# Substitutions in a minibinder against a Streptomyces RNase A-like protein

The target is an RNase A-like domain-containing protein from Streptomyces.

Target sequence: MVPGQRGRPPAEPSRARQPTVRERSAAYTDPETAEWATRQVLAGHEQVIRRWLARTGRGRLAVEAAWPSRDTPVGHVRIAGEARAVRAARVVLRRDSAQPRGFAVHASFPVRL

Starting binder sequence: MIKLGMKIEKMKIDGKPRLRAFMYDPDGEIVFVFLIFHPNVSEETLIKRAEKQKKENEEEYNEFLLEEE

In silico complex, binder last:
Amino acid sequence: MVPGQRGRPPAEPSRARQPTVRERSAAYTDPETAEWATRQVLAGHEQVIRRWLARTGRGRLAVEAAWPSRDTPVGHVRIAGEARAVRAARVVLRRDSAQPRGFAVHASFPVRL
Amino acid sequence: MIKLGMKIEKMKIDGKPRLRAFMYDPDGEIVFVFLIFHPNVSEETLIKRAEKQKKENEEEYNEFLLEEE
């Protein structure tokens, strides 16, 4: 998953799936920050992700975390036409048995949390 | 419009209170998990923030269904 970009579509055939409004309205400061935020969100929910993977299901899992004491924001979101600096991120996961860890990152983007 | 449930788990990280909220669909599948922490706010304020976040995530979840397979 390329952080800060419009989201990656599901497997629908005719066109690449469009990112959600939240994804289209958000951008990480830079790729290094996107990578850091993604790792932190995943690390902070490791046990929850394992429990989710143990279940059979088709749904995606969105995991979110914030760093309110971080010196710099991780990115910006557009809310009602205004760009706002934020210190939180959402990572959307899908189950993917082809991956060693059992999931793939479907999307990662900053959020206001 | 799909309604989501929410369960809040209280925790402490580095001695500070944090809440982890789990949101689930009508079939019981967890669809969102968020960790809410803010220095210098009460647990009651964190719970109120979680309820606001639940409403926003619920709205977005329904938008995702319209935009995703």
């Amino acid at each position: 998953m390329v952080p800060g970009q419009r989201g990656r579509p599901p497997a629908e055939p005719s066109r690449a799936r469009q990112p959600t409004v939240r994804e289209r309205s958000a951008a990480y400061t830079d790729p290094e920050t996107a990578e850091w935020a993604t790792r932190q969100v995943l690390a902070g929910h490791e046990q929850v992700i394992r429990r989710w993977l143990a279940r059979t299901g088709r749904g995606r899992l969105a995991v979110e975390a914030a760093w309110p004491s971080r010196d710099t924001p991780v990115g910006h979101v557009r809310i009602a036409g205004e760009a706002r600096a934020v210190r939180a991120a959402r990572v959307v996961l899908r189950r993917d048995s082809a991956q060693p860890r059992g999931f793939a990152v479907h999307a990662s983007f900053p959020v206001r949390l | 419009m799909i309604k989501l449930g929410m369960k809040i788990e209280k925790m402490k990280i580095d001695g500070k209170p944090r809440l982890r909220a789990f949101m689930y669909d009508p079939d019981g599948e967890i669809v969102f998990v968020f960790l809410i922490f803010h220095p210098n706010v009460s647990e009651e304020t964190l719970i109120k923030r979680a309820e606001k976040q639940k409403k926003e995530n619920e709205e977005e979840y329904n938008e995702f269904l319209l935009e995703e397979e």

All structures and binding outcomes here are computed predictions, and none has been measured experimentally.

## Round 1: tyrosine at 37, leucine at 56, isoleucine at 60

The starting binder, the initial reference, receives tyrosine in place of Phe37, leucine in place of Glu56 and isoleucine in place of Glu60. Phe37 rests against target Pro68, while in the binder's helix Glu56 grazes target Arg22 and Glu60 forms salt bridges with target Arg22 and Arg90.

The variant ranks far worse. All three positions lose most or all of their contact. Removing negative charge beside two arginines is a plausible cause, though no substitution is isolated.

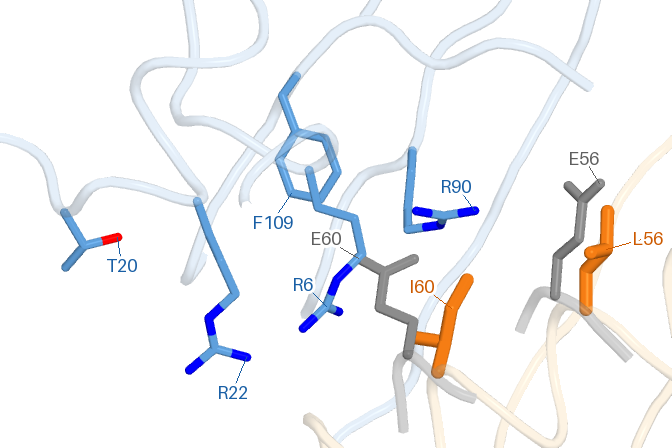
Isoleucine in place of Glu60 and leucine in place of Glu56 near target Arg22 and Arg90, with old side chains gray, new ones orange and target residues blue. Here and below, any dashes link polar atoms that lie close in one sampled model; the text counts only contacts that most of the models share.

## Round 2: aspartate at 28, arginine at 34, tryptophan at 68

This round puts aspartate in place of Gly28, arginine in place of Phe34 and tryptophan in place of Glu68. Gly28's backbone hydrogen-bonds to target Arg55, Phe34 contacts target Glu64 and Leu113, and Glu68 lies against target Arg17 and pairs with target Arg60.

Predicted binding is greatly reduced. The binder cannot be placed reliably, so no contacts are available to explain the loss.

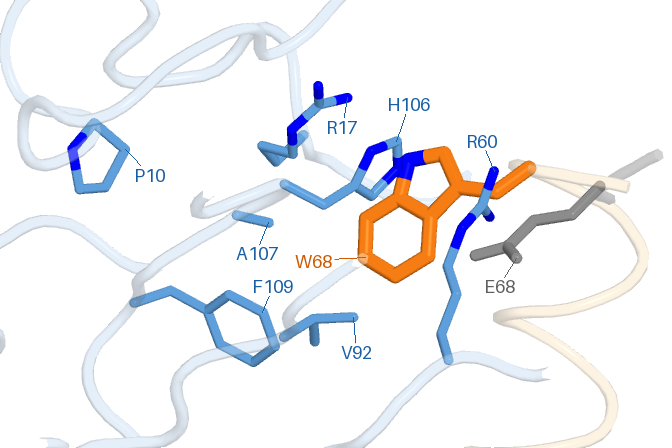
Tryptophan in place of Glu68, with target Arg17, Arg60 and His106.

## Round 3: tryptophan at 33, arginine at 53, histidine at 64

The binder takes tryptophan in place of Val33, arginine in place of Gln53 and histidine in place of Phe64. Val33, in the third strand, touches target His45 and Val48 and makes backbone hydrogen bonds with target Ala62 and Glu64. Gln53 contacts target Leu113, and Phe64 target Thr20.

This combination ranks worse. The binder shifts, and His64 adds contacts with target Arg60 and Val92, but Trp33 loses the backbone bond to target Glu64. Arg53 pairs with that glutamate while approaching target Arg22 and Arg90. Weakened strand pairing and charge repulsion may both contribute.

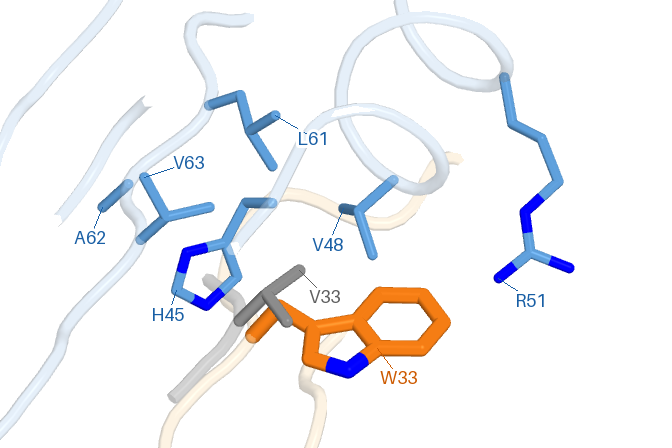
Tryptophan in place of Val33, with target His45, Val48 and Ala62.

## Round 4: leucine at 28

The only substitution is leucine in place of Gly28, the loop residue whose backbone bonds to target Arg55.

Alone, it ranks far worse, leaving no dependable model of the complex. Glycine allows backbone angles that other residues resist, and this loop may need them, which would also fit round 2.

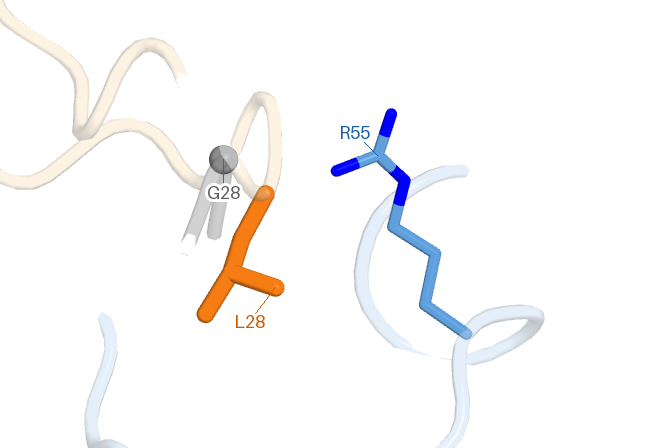
Leucine in place of Gly28 near target Arg55, with the variant laid onto the earlier pose.

## Round 5: histidine at 20

The second strand receives histidine in place of Arg20, which lies against target Val48 and hydrogen-bonds to the backbone of target Gly44.

Predicted binding is reduced. His20 only brushes target His45 and Val48, and is probably too short to reproduce the hydrogen bond.

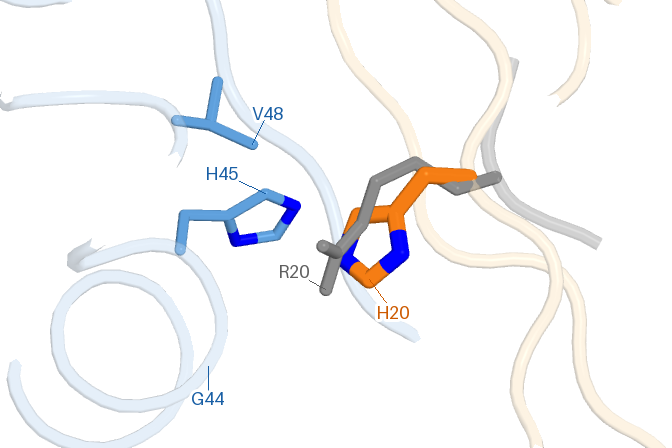
Histidine in place of Arg20, with target Gly44, His45 and Val48.

## Round 6: leucine at 32, tyrosine at 33, methionine at 69

Here the binder has leucine in place of Phe32, tyrosine in place of Val33 and methionine in place of Glu69. Phe32 touches target Ala62, Val33 pairs with the target strand, and Glu69 has no lasting contact.

The result ranks far worse. Leu32 keeps its contact and Met69 makes none. In a shifted complex, Tyr33 loses target His45 and the backbone bond to target Glu64, as tryptophan does, suggesting too little room for a large ring.

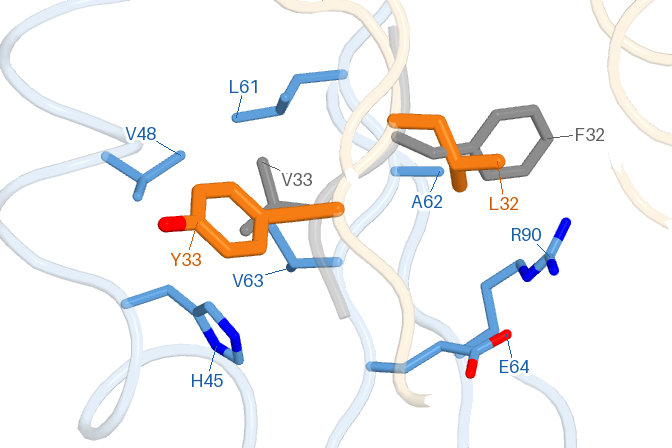
Tyrosine in place of Val33 and leucine in place of Phe32, with target His45, Val48, Ala62 and Glu64.

## Round 7: serine at 30, valine at 32, arginine at 69

The substitutions are serine in place of Ile30, valine in place of Phe32 and arginine in place of Glu69. Ile30 skims target Trp52, Arg55, Arg60 and Leu61, Phe32 meets target Ala62, and Glu69 is unengaged.

Predicted binding falls sharply. The binder's placement becomes uncertain, and the cause remains unresolved.

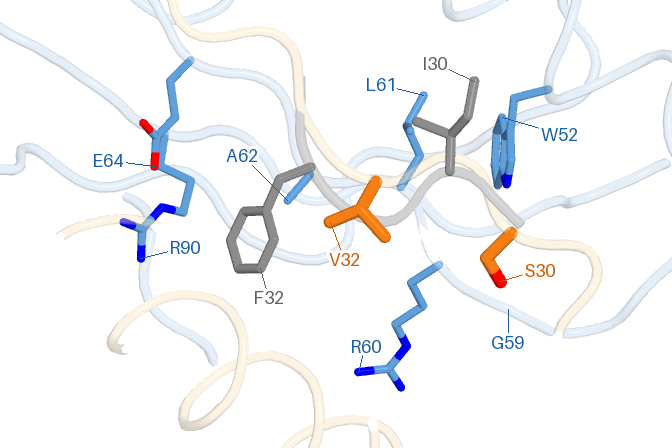
Valine in place of Phe32 and serine in place of Ile30, with target Trp52, Leu61 and Ala62.

## Round 8: methionine at 32, tyrosine at 33, phenylalanine at 53

This variant carries methionine in place of Phe32, tyrosine in place of Val33 and phenylalanine in place of Gln53. The first two old residues lie along the target strand at Ala62, and the third touches target Leu113.

It ranks far worse, with no reliable bound arrangement. An aromatic residue at 33 again accompanies a loss, though never as the sole substitution.

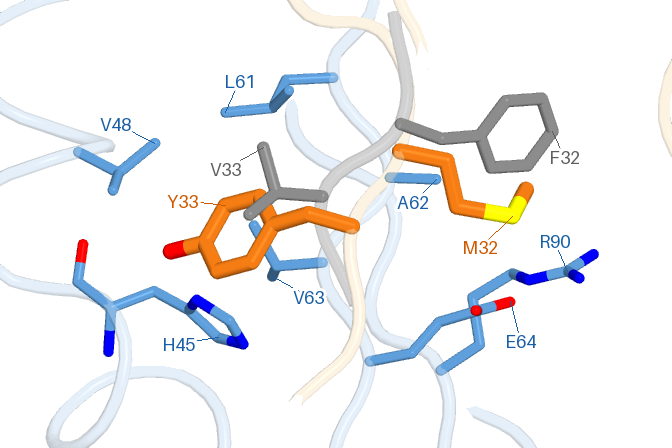
Tyrosine in place of Val33 and methionine in place of Phe32 near target Val48 and Ala62, with the variant laid onto the earlier pose.

## Round 9: tryptophan at 64

The helix receives tryptophan in place of Phe64, which rests against target Thr20.

Predicted binding is improved, and this design becomes the reference. Trp64 contacts target Arg60, Ala62 and Val92, and its broader ring probably covers that patch more fully. The binder repositions: its Phe32 gains target Arg90, while its Arg20 loses the bond to target Gly44 and its Phe22 and Val33 leave target Val48.

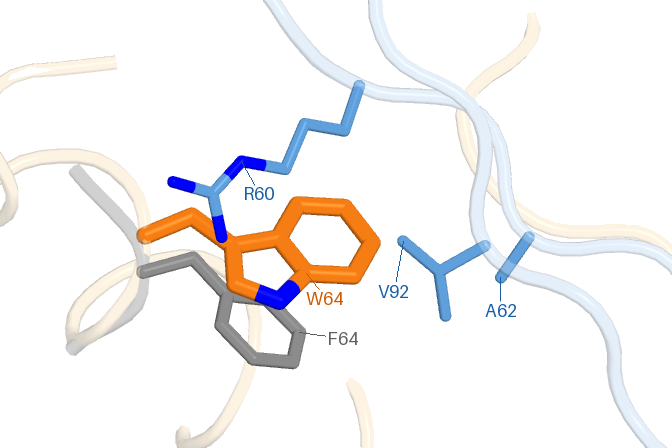
Tryptophan in place of Phe64 with target Arg60, Ala62 and Val92, the old binder laid onto the new pose.

## Round 10: asparagine at 18, arginine at 29, histidine at 57

The new reference takes asparagine in place of Arg18, arginine in place of Glu29 and histidine in place of Asn57. Arg18 grazes target Pro68, Glu29 contacts target Trp52 and Arg55 and pairs with target Arg95, and Asn57 hydrogen-bonds to target Arg90.

The variant ranks far worse and has no trustworthy placement. Reversing the charge at 29, between two target arginines, is one possible cause.

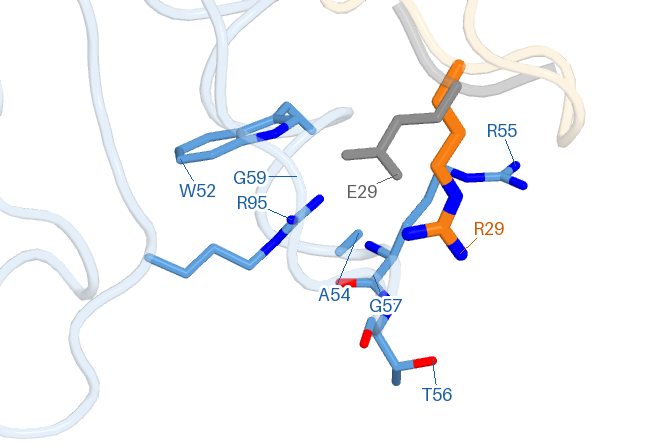
Arginine in place of Glu29 near target Trp52, Arg55 and Arg95, with the variant laid onto the earlier pose.

## Round 11: tyrosine at 20, arginine at 63, methionine at 67

This round introduces tyrosine in place of Arg20, arginine in place of Glu63 and methionine in place of Glu67. Arg20 now only skims target His45 and Val48, Glu63 brushes target Thr20, and Glu67 pairs with target Arg60.

Predicted binding is much reduced. The binder moves and Tyr20 bonds to the backbone of target Gly44, but Met67 forfeits the salt bridge and Arg63 sits near target Arg22. The poorer charge match probably outweighs the gain.

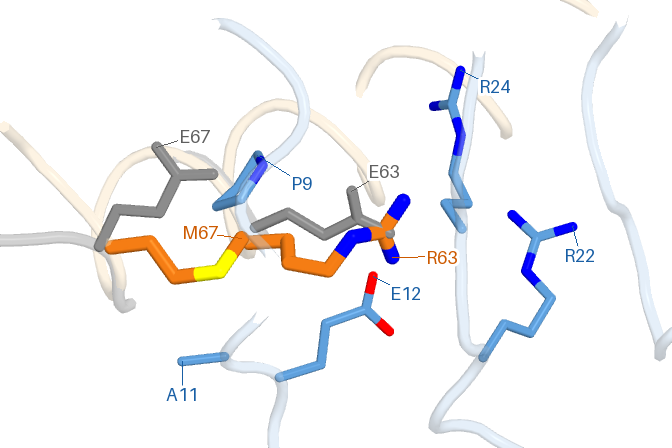
Methionine in place of Glu67 and arginine in place of Glu63 with target Arg22 and Arg24, the old binder laid onto the new pose.

## Round 12: serine at 34, tyrosine at 37, serine at 53

The binder receives serine in place of Phe34, tyrosine in place of Phe37 and serine in place of Gln53. Phe34 contacts target Glu64, Phe37 grazes target Leu113, and Gln53 grazes target Arg22 and Arg90.

The design ranks better, and all three substitutions enter the reference. Tyr37 settles against target Pro68, Ser34 lightly touches target Glu64 and Arg90, and Ser53 stands clear. Smaller side chains may ease the fit, but credit cannot be assigned, and Tyr37 also appears in the unfavorable round 1.

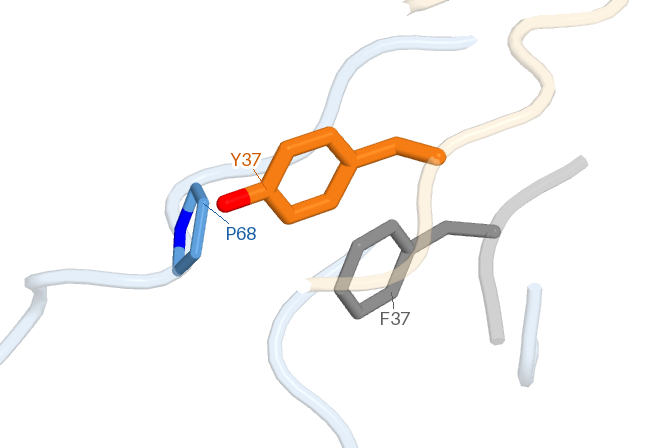
Tyrosine in place of Phe37, with target Pro68.

## Round 13: aspartate at 29, tryptophan at 57, aspartate at 61

The substitutions are aspartate in place of Glu29, tryptophan in place of Asn57 and aspartate in place of Tyr61. Glu29 touches target Arg55 and pairs with target Arg95, Asn57 bonds to target Arg90, and Tyr61 has no persistent contact.

Together they rank far worse, although Asp29 pairs with target Arg55 and Arg95 and Asp61 with target Arg90. Trp57 meets target Ala62, the binder shifts, and its Leu35 loses a backbone bond to target Glu64. Added salt bridges apparently cannot compensate for the disturbed fit.

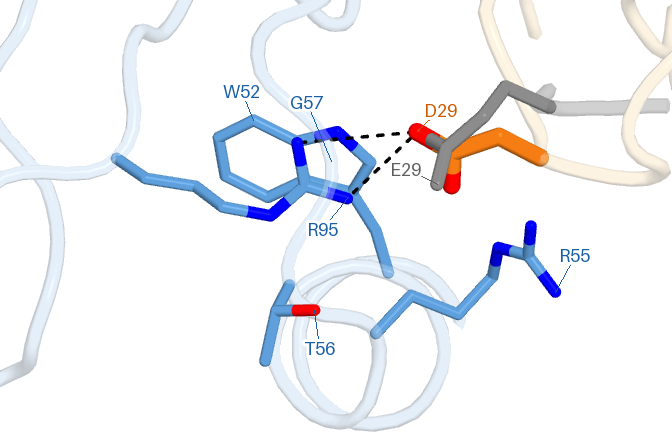
Aspartate in place of Glu29, with target Arg55 and Arg95.

## Round 14: tryptophan at 57

This round isolates tryptophan in place of Asn57, a hydrogen-bond partner of target Arg90.

Predicted binding drops steeply, so this substitution could account for round 13 by itself. Trp57 lies against target Ala62 and Arg90 without the hydrogen bond, suggesting a site better suited to a small polar residue.

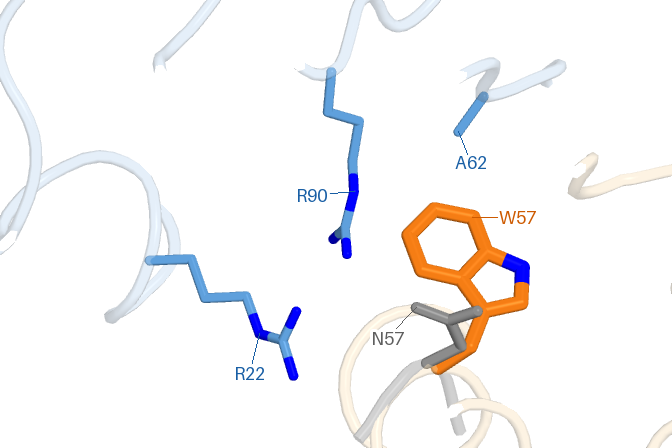
Tryptophan in place of Asn57, with target Arg22, Ala62 and Arg90.

## Round 15: aspartate at 29

The single substitution is aspartate in place of Glu29, which contacts target Arg55 and Arg95.

Predicted binding is essentially unchanged, and the reference keeps glutamate. Asp29 forms salt bridges with both arginines, so either acid appears to serve.

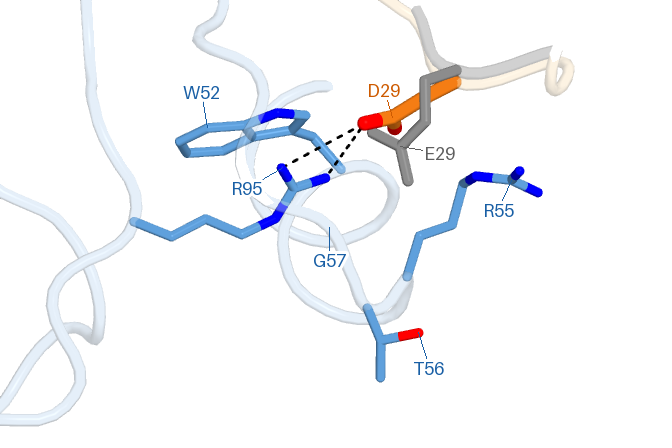
Aspartate in place of Glu29, with target Trp52, Arg55 and Arg95.

## Round 16: glutamate at 32, serine at 60, tryptophan at 63

The variant has glutamate in place of Phe32, serine in place of Glu60 and tryptophan in place of Glu63. Phe32 touches target Ala62 and Arg90, and Glu60 bridges target Arg22 and Arg90. Both glutamates contact target Thr20, and Glu63 bonds to the backbone of target Val21.

It ranks far worse. Glu32 pairs with target Arg90 but approaches the like-charged target Glu64, while Ser60 and Trp63 largely disengage. As in round 1, losing Glu60's salt bridges is a likely contributor.

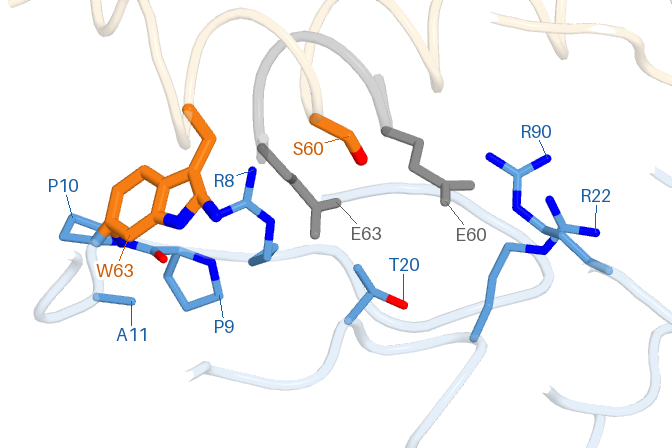
Tryptophan in place of Glu63 and serine in place of Glu60, with target Thr20, Arg22 and Arg90.

## Round 17: tyrosine at 52, aspartate at 57, aspartate at 63

The helix takes tyrosine in place of Lys52, aspartate in place of Asn57 and aspartate in place of Glu63. Lys52 is unengaged, Asn57 bonds to target Arg90, and Glu63 contacts target Thr20 and Val21.

The ranking is about level, and the reference stands. Asp57 bridges target Arg22 and Arg90, Asp63 retains only slight contact with target Thr20, and Tyr52 makes none. Gain and loss may cancel.

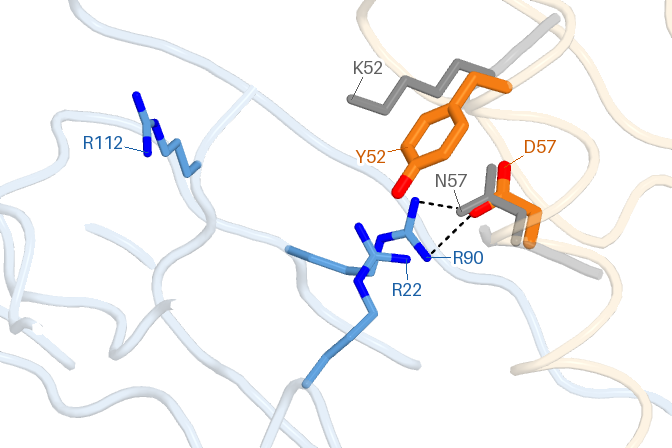
Aspartate in place of Asn57 and tyrosine in place of Lys52, with target Arg22 and Arg90.

## Round 18: aspartate at 32, phenylalanine at 36, tyrosine at 64

This round places aspartate in place of Phe32, phenylalanine in place of Ile36 and tyrosine in place of Trp64. Phe32 touches target Ala62 and Arg90, Ile36 has no regular contact, and Trp64 covers target Arg60, Ala62 and Val92.

Predicted binding is improved, and all three are kept. Asp32 pairs with target Arg90, while Phe36 stays off the target. Tyr64 contacts target Thr20, Arg60, Val92 and His106 and hydrogen-bonds to target Glu23. These polar interactions plausibly help, though neither substitution is tested alone.

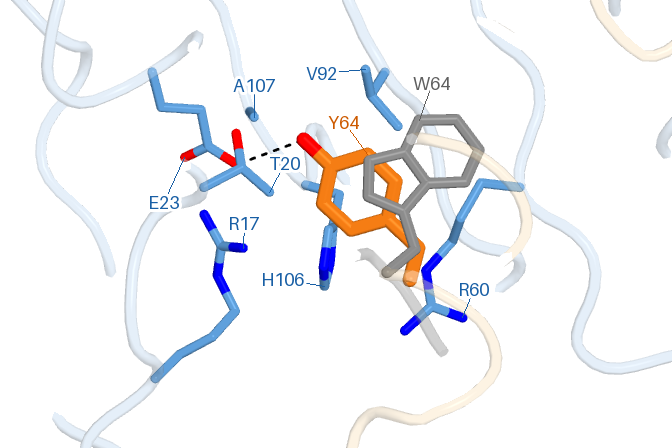
Tyrosine in place of Trp64, with target Thr20, Glu23, Arg60, Val92 and His106.

## The resulting design and what the predictions favor

The round 18 design is the best overall, ranking far better than the start with a confidently modelled interface. It carries Asp32, Ser34, Phe36, Tyr37, Ser53 and Tyr64.

Final binder sequence: MIKLGMKIEKMKIDGKPRLRAFMYDPDGEIVDVSLFYHPNVSEETLIKRAEKSKKENEEEYNEYLLEEE

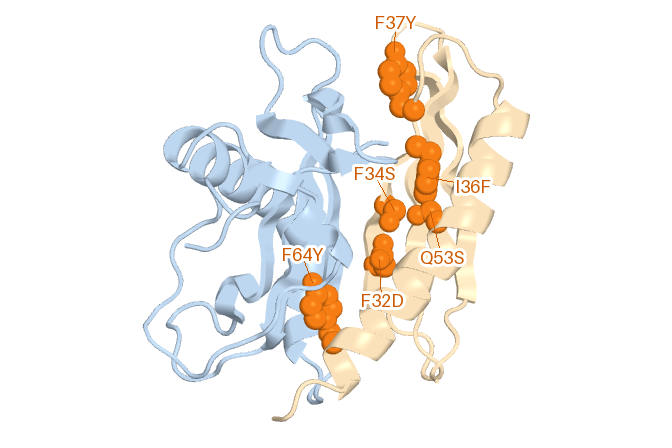
The final complex, with the target pale blue, the binder pale orange and side chains that differ from the start as orange spheres.

The predictions favor a binder strand whose Val31, Val33 and Leu35 make backbone hydrogen bonds with target Ala62 and Glu64. Position 33 appears to need a compact hydrophobic side chain against target His45, Val48 and Val63. Position 64 suits a large aromatic residue over target Arg60 and Val92, with tyrosine also reaching target Glu23, and Tyr37 covers target Pro68.

Around this core, the target's arginines favor acidic and small polar partners. Binder Asp32, Ser34, Asn57 and Glu60 serve target Arg22 and Arg90; binder Asp25, Asp27 and Glu29 meet target Arg55; and binder Glu67 pairs with target Arg17 and Arg60. Extra salt bridges do not always improve the ranking.

Single substitutions argue against leucine at 28, tryptophan at 57 and, in the starting pose, histidine at 20. Combined substitutions suggest, less firmly, avoiding aromatic rings at 33, loss of the acid at 60, and positive charge beside the target's arginines.